# Reshaping an antibody's interface with SoxS

The target is the SoxS protein from Hyphomicrobiales: MFHSRSCPWCAAWDRDIGPVYGKTPEGRLLTLRRVDADRSTDGGVRLSRPVDVTPTFVIVACGREVGRITGYPGEDHFWGLLGIEIERLRTTLATKC

The starting antibody Fv, numbered sequentially along each chain, is: VH: EVQLQESGPSLVKPSQTLSLTCSVTGDSIRVFAFSWIRKFPGNKLEYMGYINYSDSTYYHPSLKSRISITRDTSKNQYYLQLNSVTTEDTATYYCARGRLTYWGQGTSVTVSS VL: DIVLTQSPATLSVTPGDSVSLSCRASQSVREVLHWYQQKSHESPRLLIKYADHRESGIPSRFSGSGSGTDFTLSINSVETEDFGMYFCQQNEELPYTFGGGTKLEIK

A model of the two together, with the target as the first chain:
Amino acid sequence: MFHSRSCPWCAAWDRDIGPVYGKTPEGRLLTLRRVDADRSTDGGVRLSRPVDVTPTFVIVACGREVGRITGYPGEDHFWGLLGIEIERLRTTLATKC
Amino acid sequence: EVQLQESGPSLVKPSQTLSLTCSVTGDSIRVFAFSWIRKFPGNKLEYMGYINYSDSTYYHPSLKSRISITRDTSKNQYYLQLNSVTTEDTATYYCARGRLTYWGQGTSVTVSS
Amino acid sequence: DIVLTQSPATLSVTPGDSVSLSCRASQSVREVLHWYQQKSHESPRLLIKYADHRESGIPSRFSGSGSGTDFTLSINSVETEDFGMYFCQQNEELPYTFGGGTKLEIK
Repeated sequence: MFHSRSCPWCAAWDRDIGPVYGKTPEGRLLTLRRVDADRSTDGGVRLSRPVDVTPTFVIVACGREVGRITGYPGEDHFWGLLGIEIERLRTTLATKC
Repeated sequence: EVQLQESGPSLVKPSQTLSLTCSVTGDSIRVFAFSWIRKFPGNKLEYMGYINYSDSTYYHPSLKSRISITRDTSKNQYYLQLNSVTTEDTATYYCARGRLTYWGQGTSVTVSS
Repeated sequence: DIVLTQSPATLSVTPGDSVSLSCRASQSVREVLHWYQQKSHESPRLLIKYADHRESGIPSRFSGSGSGTDFTLSINSVETEDFGMYFCQQNEELPYTFGGGTKLEIK
């Protein structure tokens, strides 16, 4: 998760999803790492394109971006979009580096 | 705000097929999984299955031989088909979105001669 | 299938009482356990998700606790609008299952 200090949508995600994320099957599959977008442009990840919106959720496999959710569209939509990415990436996420 | 509404016959004869529609308003169904749940007389709830955004389905093992869940994203609708019904299928049927956060009002279905 | 056993089956109380409802799973569901309220002629309403996280718009008198196999829904100072059925539900393992319910009724 790429975030910034003055980011209302980041705060909304932290309220809605943050408290439960680690308890979910999705959160166990995709461990959350937070990146301060004001201090790092890539968070040590080989990005497919620059992160220019916060929040941006980059899905990483083997140190590179394999998927992305740009922005936070609300709680139920976020889970929907994440589910789409996980299903699309099922084989990629299961592959060892 | 998203709203779900079940519709279909309230009375079905044994051995017939039960067909229900879940109509969704206020949001597109393209990015969500949708579930069917039923509540039997006596307040027992049973999770029947889901269809997800890629048309992949899951069905409860006890129903797998006679259940079908489908969708039409252009009509923003989900469908339940339950074949070869018996009186034991008498229940209130609900559709629900995603993490079972939004539920329809339910539709009561009686299976009787 | 994971069996969820709720107790008691019926709980008779006076408004203002504090109560606890139990849900026990036949095997660990970790924290993937949710609580629903269903009043007569209404659809289920999500109260608590992931054992202890209150859904938006749910009064603070509702709280949840537990993990693994033992879970509790607590209602501090029951109000007249709280009477109805309460169900636990697990999403850790398919098929997803519901508890048999606890009926909360006026004494």

Every structure and binding outcome described here is a computational prediction, with no measurement behind it.

## The CDR3 loops

Light N91, in CDR-L3, has no steady contact with the target. What does light N91→S do?

Predicted binding is essentially unchanged, so the starting design remains the incumbent, the best design so far and the basis for the next round. Serine makes no steady contact either, which probably explains the indifference.

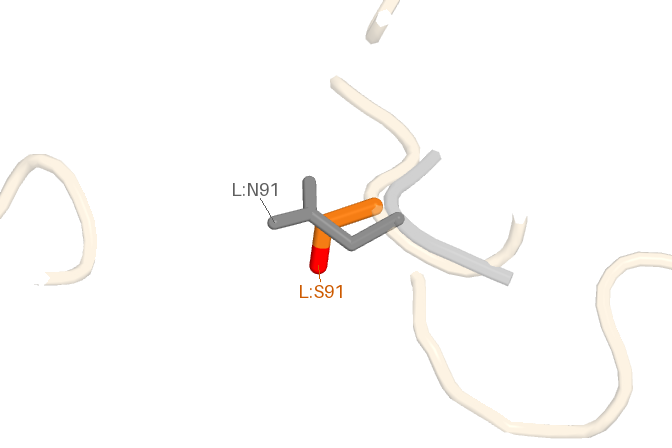
Light N91→S has the old side chain in gray and the new one in orange, while target residues, blue in the close-ups, are too distant to appear here. Throughout, dashed lines are the polar contacts of just the one model drawn; some don't hold up in repeat predictions, and the text doesn't count them.

Heavy T101, in CDR-H3, only grazes target D76. How does heavy T101→R fare beside this acidic residue?

It makes no appreciable difference to predicted binding and is set aside. The arginine does form salt bridges with target E75 and D76. The cost of stripping water from the charges and restraining a flexible side chain may cancel their benefit.

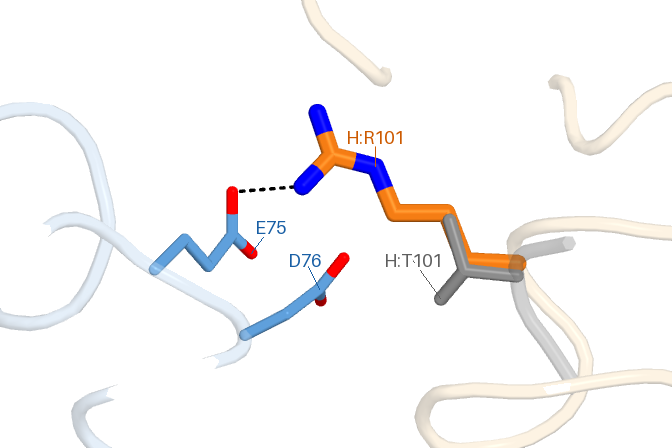
Heavy T101→R is shown with target E75 and D76.

Heavy R99, in the same loop, forms a salt bridge with target E26 and rests against target W79. Does heavy R99→K, which keeps the charge, matter?

The replacement is predicted to boost binding and enters the incumbent. Lysine has the same partners as arginine, so the contacts alone do not explain the gain. Its compact charged tip may fit beside the tryptophan more easily than arginine's broad guanidinium group.

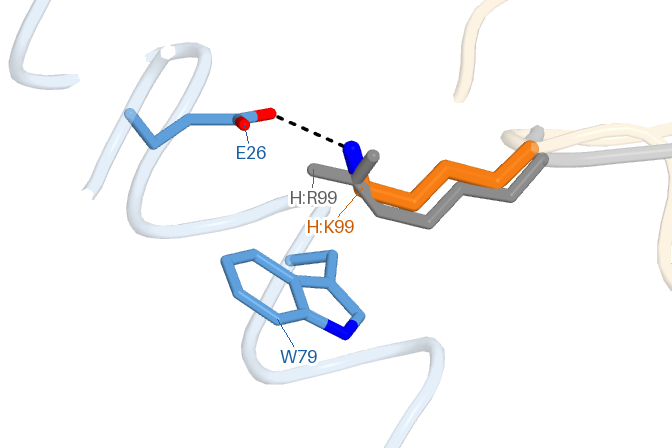
Heavy R99→K is shown with target E26 and W79.

## The aromatic contacts and their neighbors

Heavy F32, in CDR-H1, lies against target D76 and H77. Light Y50, in CDR-L2, covers target V20, K23 and T24 and makes a backbone hydrogen bond with K23. What follows from heavy F32→Y/light Y50→H?

This variant is expected to be a much weaker binder, and the incumbent stays. Both new rings keep their packing partners, but the hydrogen bond to target K23 disappears. Heavy D27 also loses its hydrogen bond to target H77, which heavy V31 now touches, and heavy Y53 stops packing against target E87. The added hydroxyl may disturb CDR-H1, or histidine may cover its patch less well, but the effects cannot be separated.

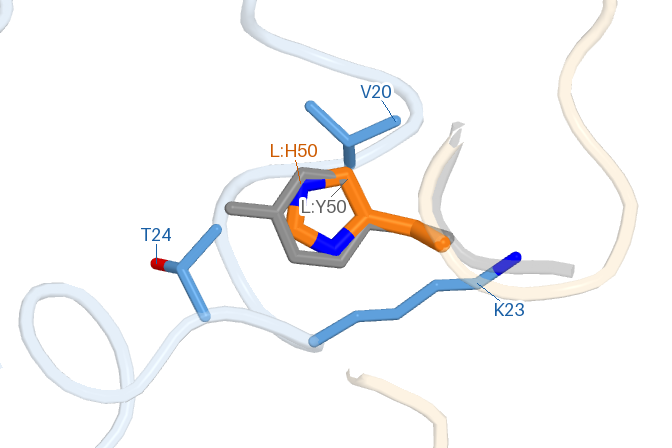
Light Y50→H is shown with target V20, K23 and T24.

Heavy Y53, in CDR-H2, sits against target G83, I84 and E87, hydrogen bonding to E87 and to the backbone of G83 and I84. What happens with heavy Y53→R?

Predicted binding holds about level, and tyrosine stays for the next round. Arginine still lies along target G83 and I84 but makes none of those hydrogen bonds. This suggests that the tyrosine's bonds bring little net benefit.

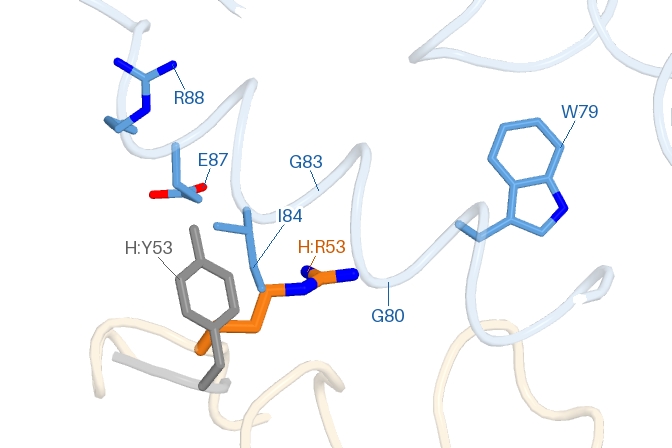
Heavy Y53→R is shown among target residues including G83, I84 and E87.

Nearby, heavy S56 brushes target E87. What is the effect of removing its side chain through heavy S56→G?

The variant is expected to bind about as well as the incumbent and is not adopted. Glycine has no steady target contact, so the serine's glancing one probably contributes little.

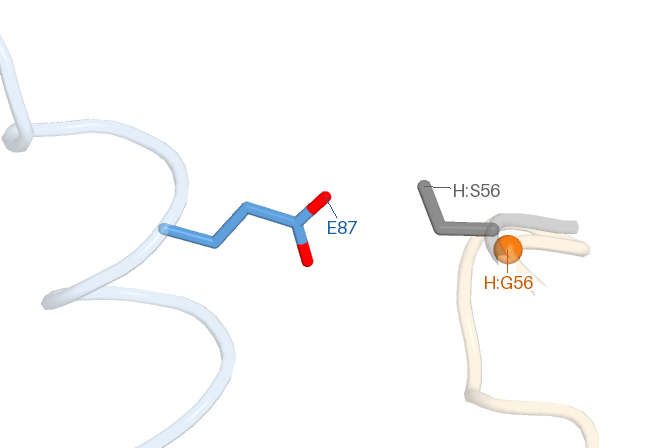
Heavy S56→G is shown with target E87.

Heavy S54 hydrogen bonds to target E87, while heavy Y102, in CDR-H3, leans on target D76. How does heavy S54→T/Y102→A compare?

Predicted binding scarcely moves, and neither replacement is kept. Threonine touches target E87 without the hydrogen bond, and alanine has no lasting contact. Heavy Y53 also loses its packing against target E87 and its bond to the backbone of target I84. These contacts seem dispensable here, although opposing effects could be hidden within the pair.

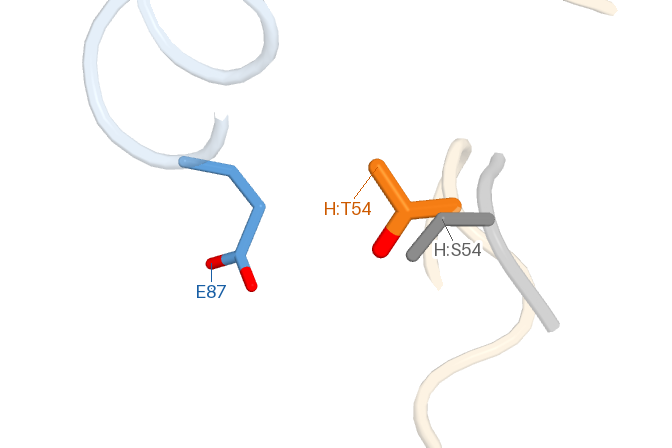
Heavy S54→T is shown with target E87.

Light E92, in CDR-L3, forms a salt bridge with target R28, and heavy F32 rests on target D76 and H77. What comes of heavy F32→W/light E92→R?

Predicted binding is sharply reduced, and the pair is discarded. The salt bridge is gone, with the new arginine finding no steady partner. Tryptophan now lies against target W79, and its backbone hydrogen bonds to that of target D76. Heavy V31 shifts from target I84 to D76, while heavy Y53 loses its bond to the I84 backbone and its packing against target E87. Charge reversal and ring bulk are both plausible causes, and neither is isolated.

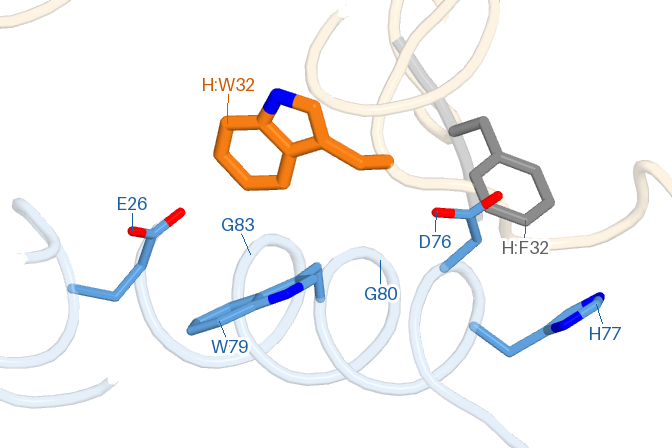
Heavy F32→W is shown among target residues including D76, H77 and W79.

What if heavy F32→G, on its own, removes the ring that meets target D76 and H77?

The result is expected to be a weaker binder, so phenylalanine remains. Glycine only skims target G80. Heavy V31 gains packing against target L81, and heavy R97 against target D76, apparently without making up the loss. The ring probably provides useful coverage of the helix, and glycine may also loosen the loop.

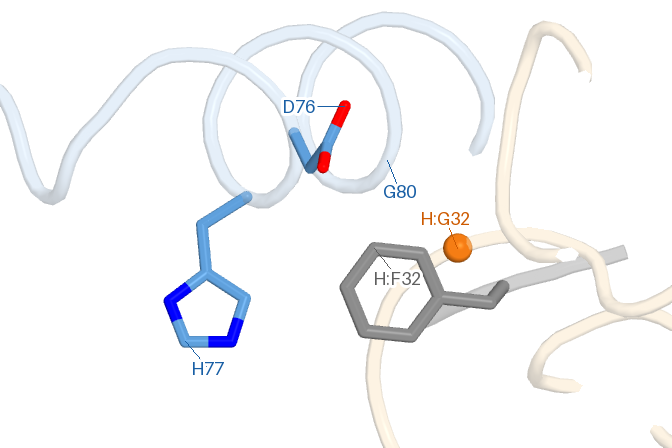
Heavy F32→G is shown with target D76, H77 and G80.

Heavy Y53 still packs against target G83, I84 and E87 and hydrogen bonds with each. How does a smaller ring, from heavy Y53→H, do here?

Predicted binding is improved, and histidine joins heavy K99 in the incumbent. It keeps the packing against target I84 and E87 and the hydrogen bond to E87, while giving up G83 and the backbone bonds. A compact polar ring may sit more comfortably beside the glutamate than tyrosine does, while supplying a bond that arginine does not make.

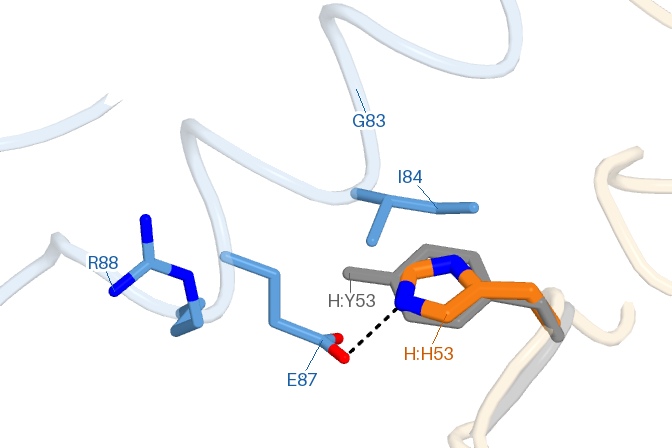
Heavy Y53→H is shown with target G83, I84, E87 and R88.

Light Y50 covers target V20, K23 and T24, with a backbone hydrogen bond to K23. What does a larger ring, from light Y50→W, bring?

It is predicted to diminish binding, and tyrosine is retained. Tryptophan keeps all those contacts and also reaches target P25, so lost contacts cannot account for the result. Its bulk may fit awkwardly where the target's helices meet at T24.

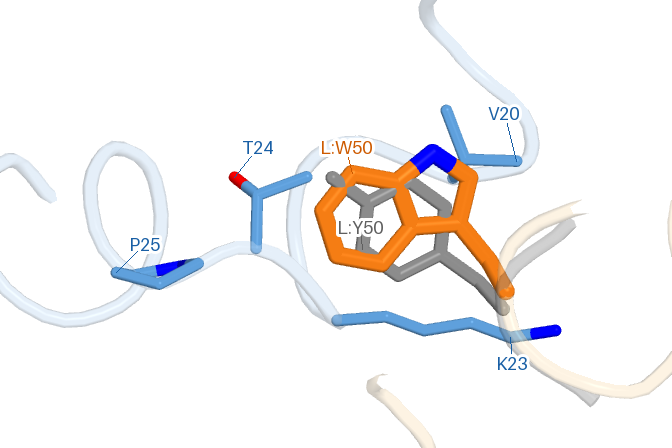
Light Y50→W is shown with target V20, K23, T24 and P25.

Heavy V31, in CDR-H1, touches target I84, and light H53, in CDR-L2, lies over target P19 and V20. Where does heavy V31→I/light H53→F lead?

This design is expected to be a stronger binder and becomes the incumbent. Isoleucine spreads across target H77, G80, L81 and I84, and neighboring heavy F32 now reaches G80 too. The new phenylalanine meets the same nonpolar residues that histidine did. Better hydrophobic matching is a likely reason at either site, but neither replacement can be credited alone.

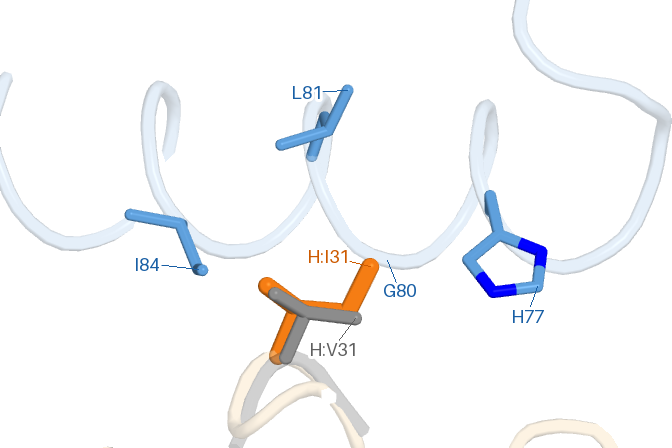
Heavy V31→I is shown with target H77, G80, L81 and I84.

## Around the target's E75, D76 and E87

Heavy T101 still makes only glancing contact with target D76. How does heavy T101→R behave in the present incumbent?

Predicted binding is about the same, and threonine stays. Arginine again bridges to target E75 and D76, and heavy Y102 gains packing against D76, but heavy I31 and F32 both lose touch with target G80. Gains in one loop may be offset in the other.

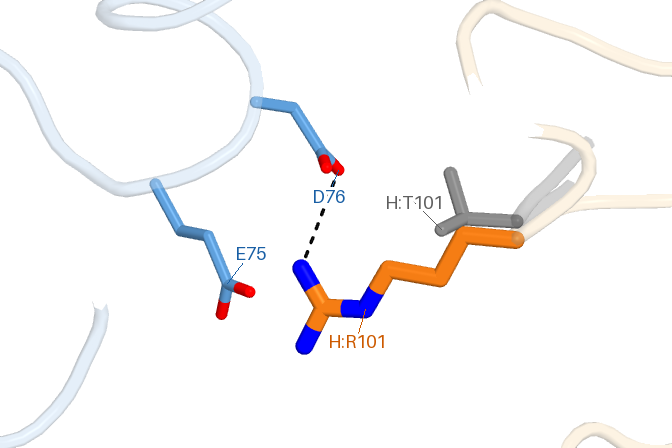
Heavy T101→R is shown beside target E75 and D76.

Heavy R97, at the base of CDR-H3, forms a salt bridge with target D76. What results from heavy R97→T?

The replacement is predicted to diminish binding greatly and is rejected. Threonine has no stable contact with the target, and heavy F32 loses its contact with target G80. Unlike the bridges available from heavy position 101, this one appears to be an anchor, perhaps also steadying the nearby packing.

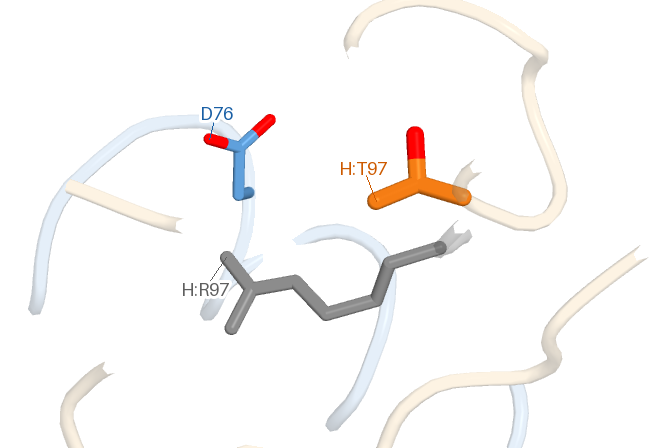
Heavy R97→T is shown with target D76.

Heavy H53 rests against target I84 and E87 and hydrogen bonds to E87. What happens when heavy H53→Y restores the starting residue?

Predicted binding is reduced, so histidine keeps its place. Tyrosine packs against target G83, I84 and E87 and bonds to the G83 backbone, but makes no hydrogen bond to E87. Heavy N52 and S54 lose theirs to that glutamate as well, and heavy F32 leaves target G80. Histidine's advantage may therefore lie in letting its neighbors engage the target.

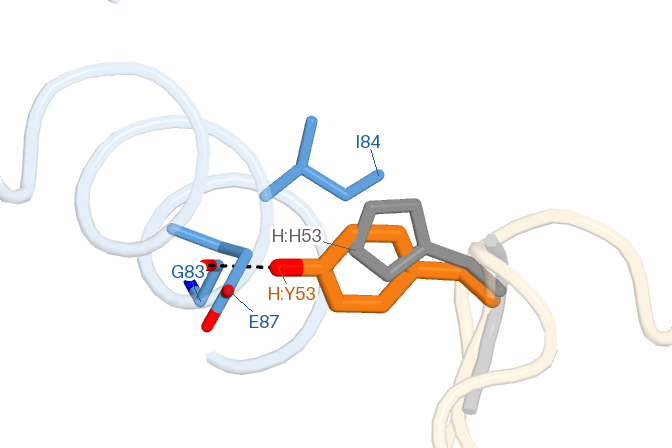
Heavy H53→Y is shown with target G83, I84 and E87.

Heavy A33, in CDR-H1, has no consistent target contact, and heavy T101 just reaches target D76. What does heavy A33→P/T101→R do?

The pair leaves predicted binding roughly unchanged and is not carried forward. Proline finds no steady partner, while arginine bridges to target E75 and D76. As with the arginine alone, heavy Y102 gains packing against target D76, and heavy I31 and F32 lose target G80. Proline thus seems tolerated without adding anything.

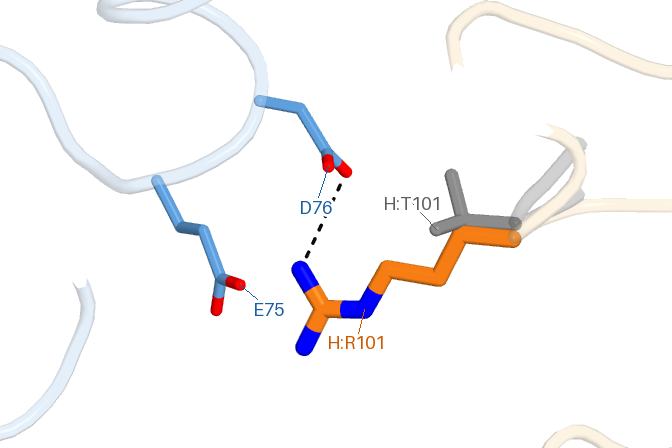
Heavy T101→R is shown next to target E75 and D76.

## The interface as a whole

The best design overall carries heavy V31→I/Y53→H/R99→K and light H53→F, and it is expected to be a much stronger binder than the start, with a confidently predicted interface. Its sequence is: VH: EVQLQESGPSLVKPSQTLSLTCSVTGDSIRIFAFSWIRKFPGNKLEYMGYINHSDSTYYHPSLKSRISITRDTSKNQYYLQLNSVTTEDTATYYCARGKLTYWGQGTSVTVSS VL: DIVLTQSPATLSVTPGDSVSLSCRASQSVREVLHWYQQKSHESPRLLIKYADFRESGIPSRFSGSGSGTDFTLSINSVETEDFGMYFCQQNEELPYTFGGGTKLEIK

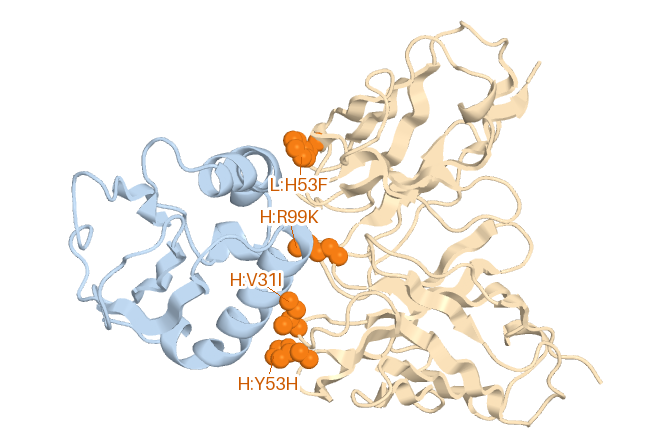
The whole complex has the target in pale blue and the binder in pale orange, with side chains that differ from the start as orange spheres.

The predictions favor positive charges at particular places opposite the target's acidic residues. Arginine at heavy 97, paired with target D76, has the clearest support, and lysine is preferred to arginine at heavy 99, beside target E26 and W79. Light K49, D52 and E92 form salt bridges with target E75, K23 and R28 respectively, though none is tested alone.

Along the target's helical surface from D76 to E87, the predictions favor phenylalanine at heavy 32 and a compact polar histidine at heavy 53, which joins heavy N52 and S54 around the glutamate. On the patch from target P19 to T24, they favor tyrosine at light 50. Hydrophobic isoleucine at heavy 31 and phenylalanine at light 53 are supported as a pair.

They argue against removing the ring at heavy 32, losing the arginine at heavy 97, returning to tyrosine at heavy 53, or enlarging light 50 to tryptophan. Larger rings at heavy 32, histidine at light 50 and charge reversal at light 92 are suspect, but only from paired replacements. Arginine at heavy 101 adds salt bridges without improving predicted binding, so a side chain's fit with its neighbors appears to matter more on this target than simply adding contacts.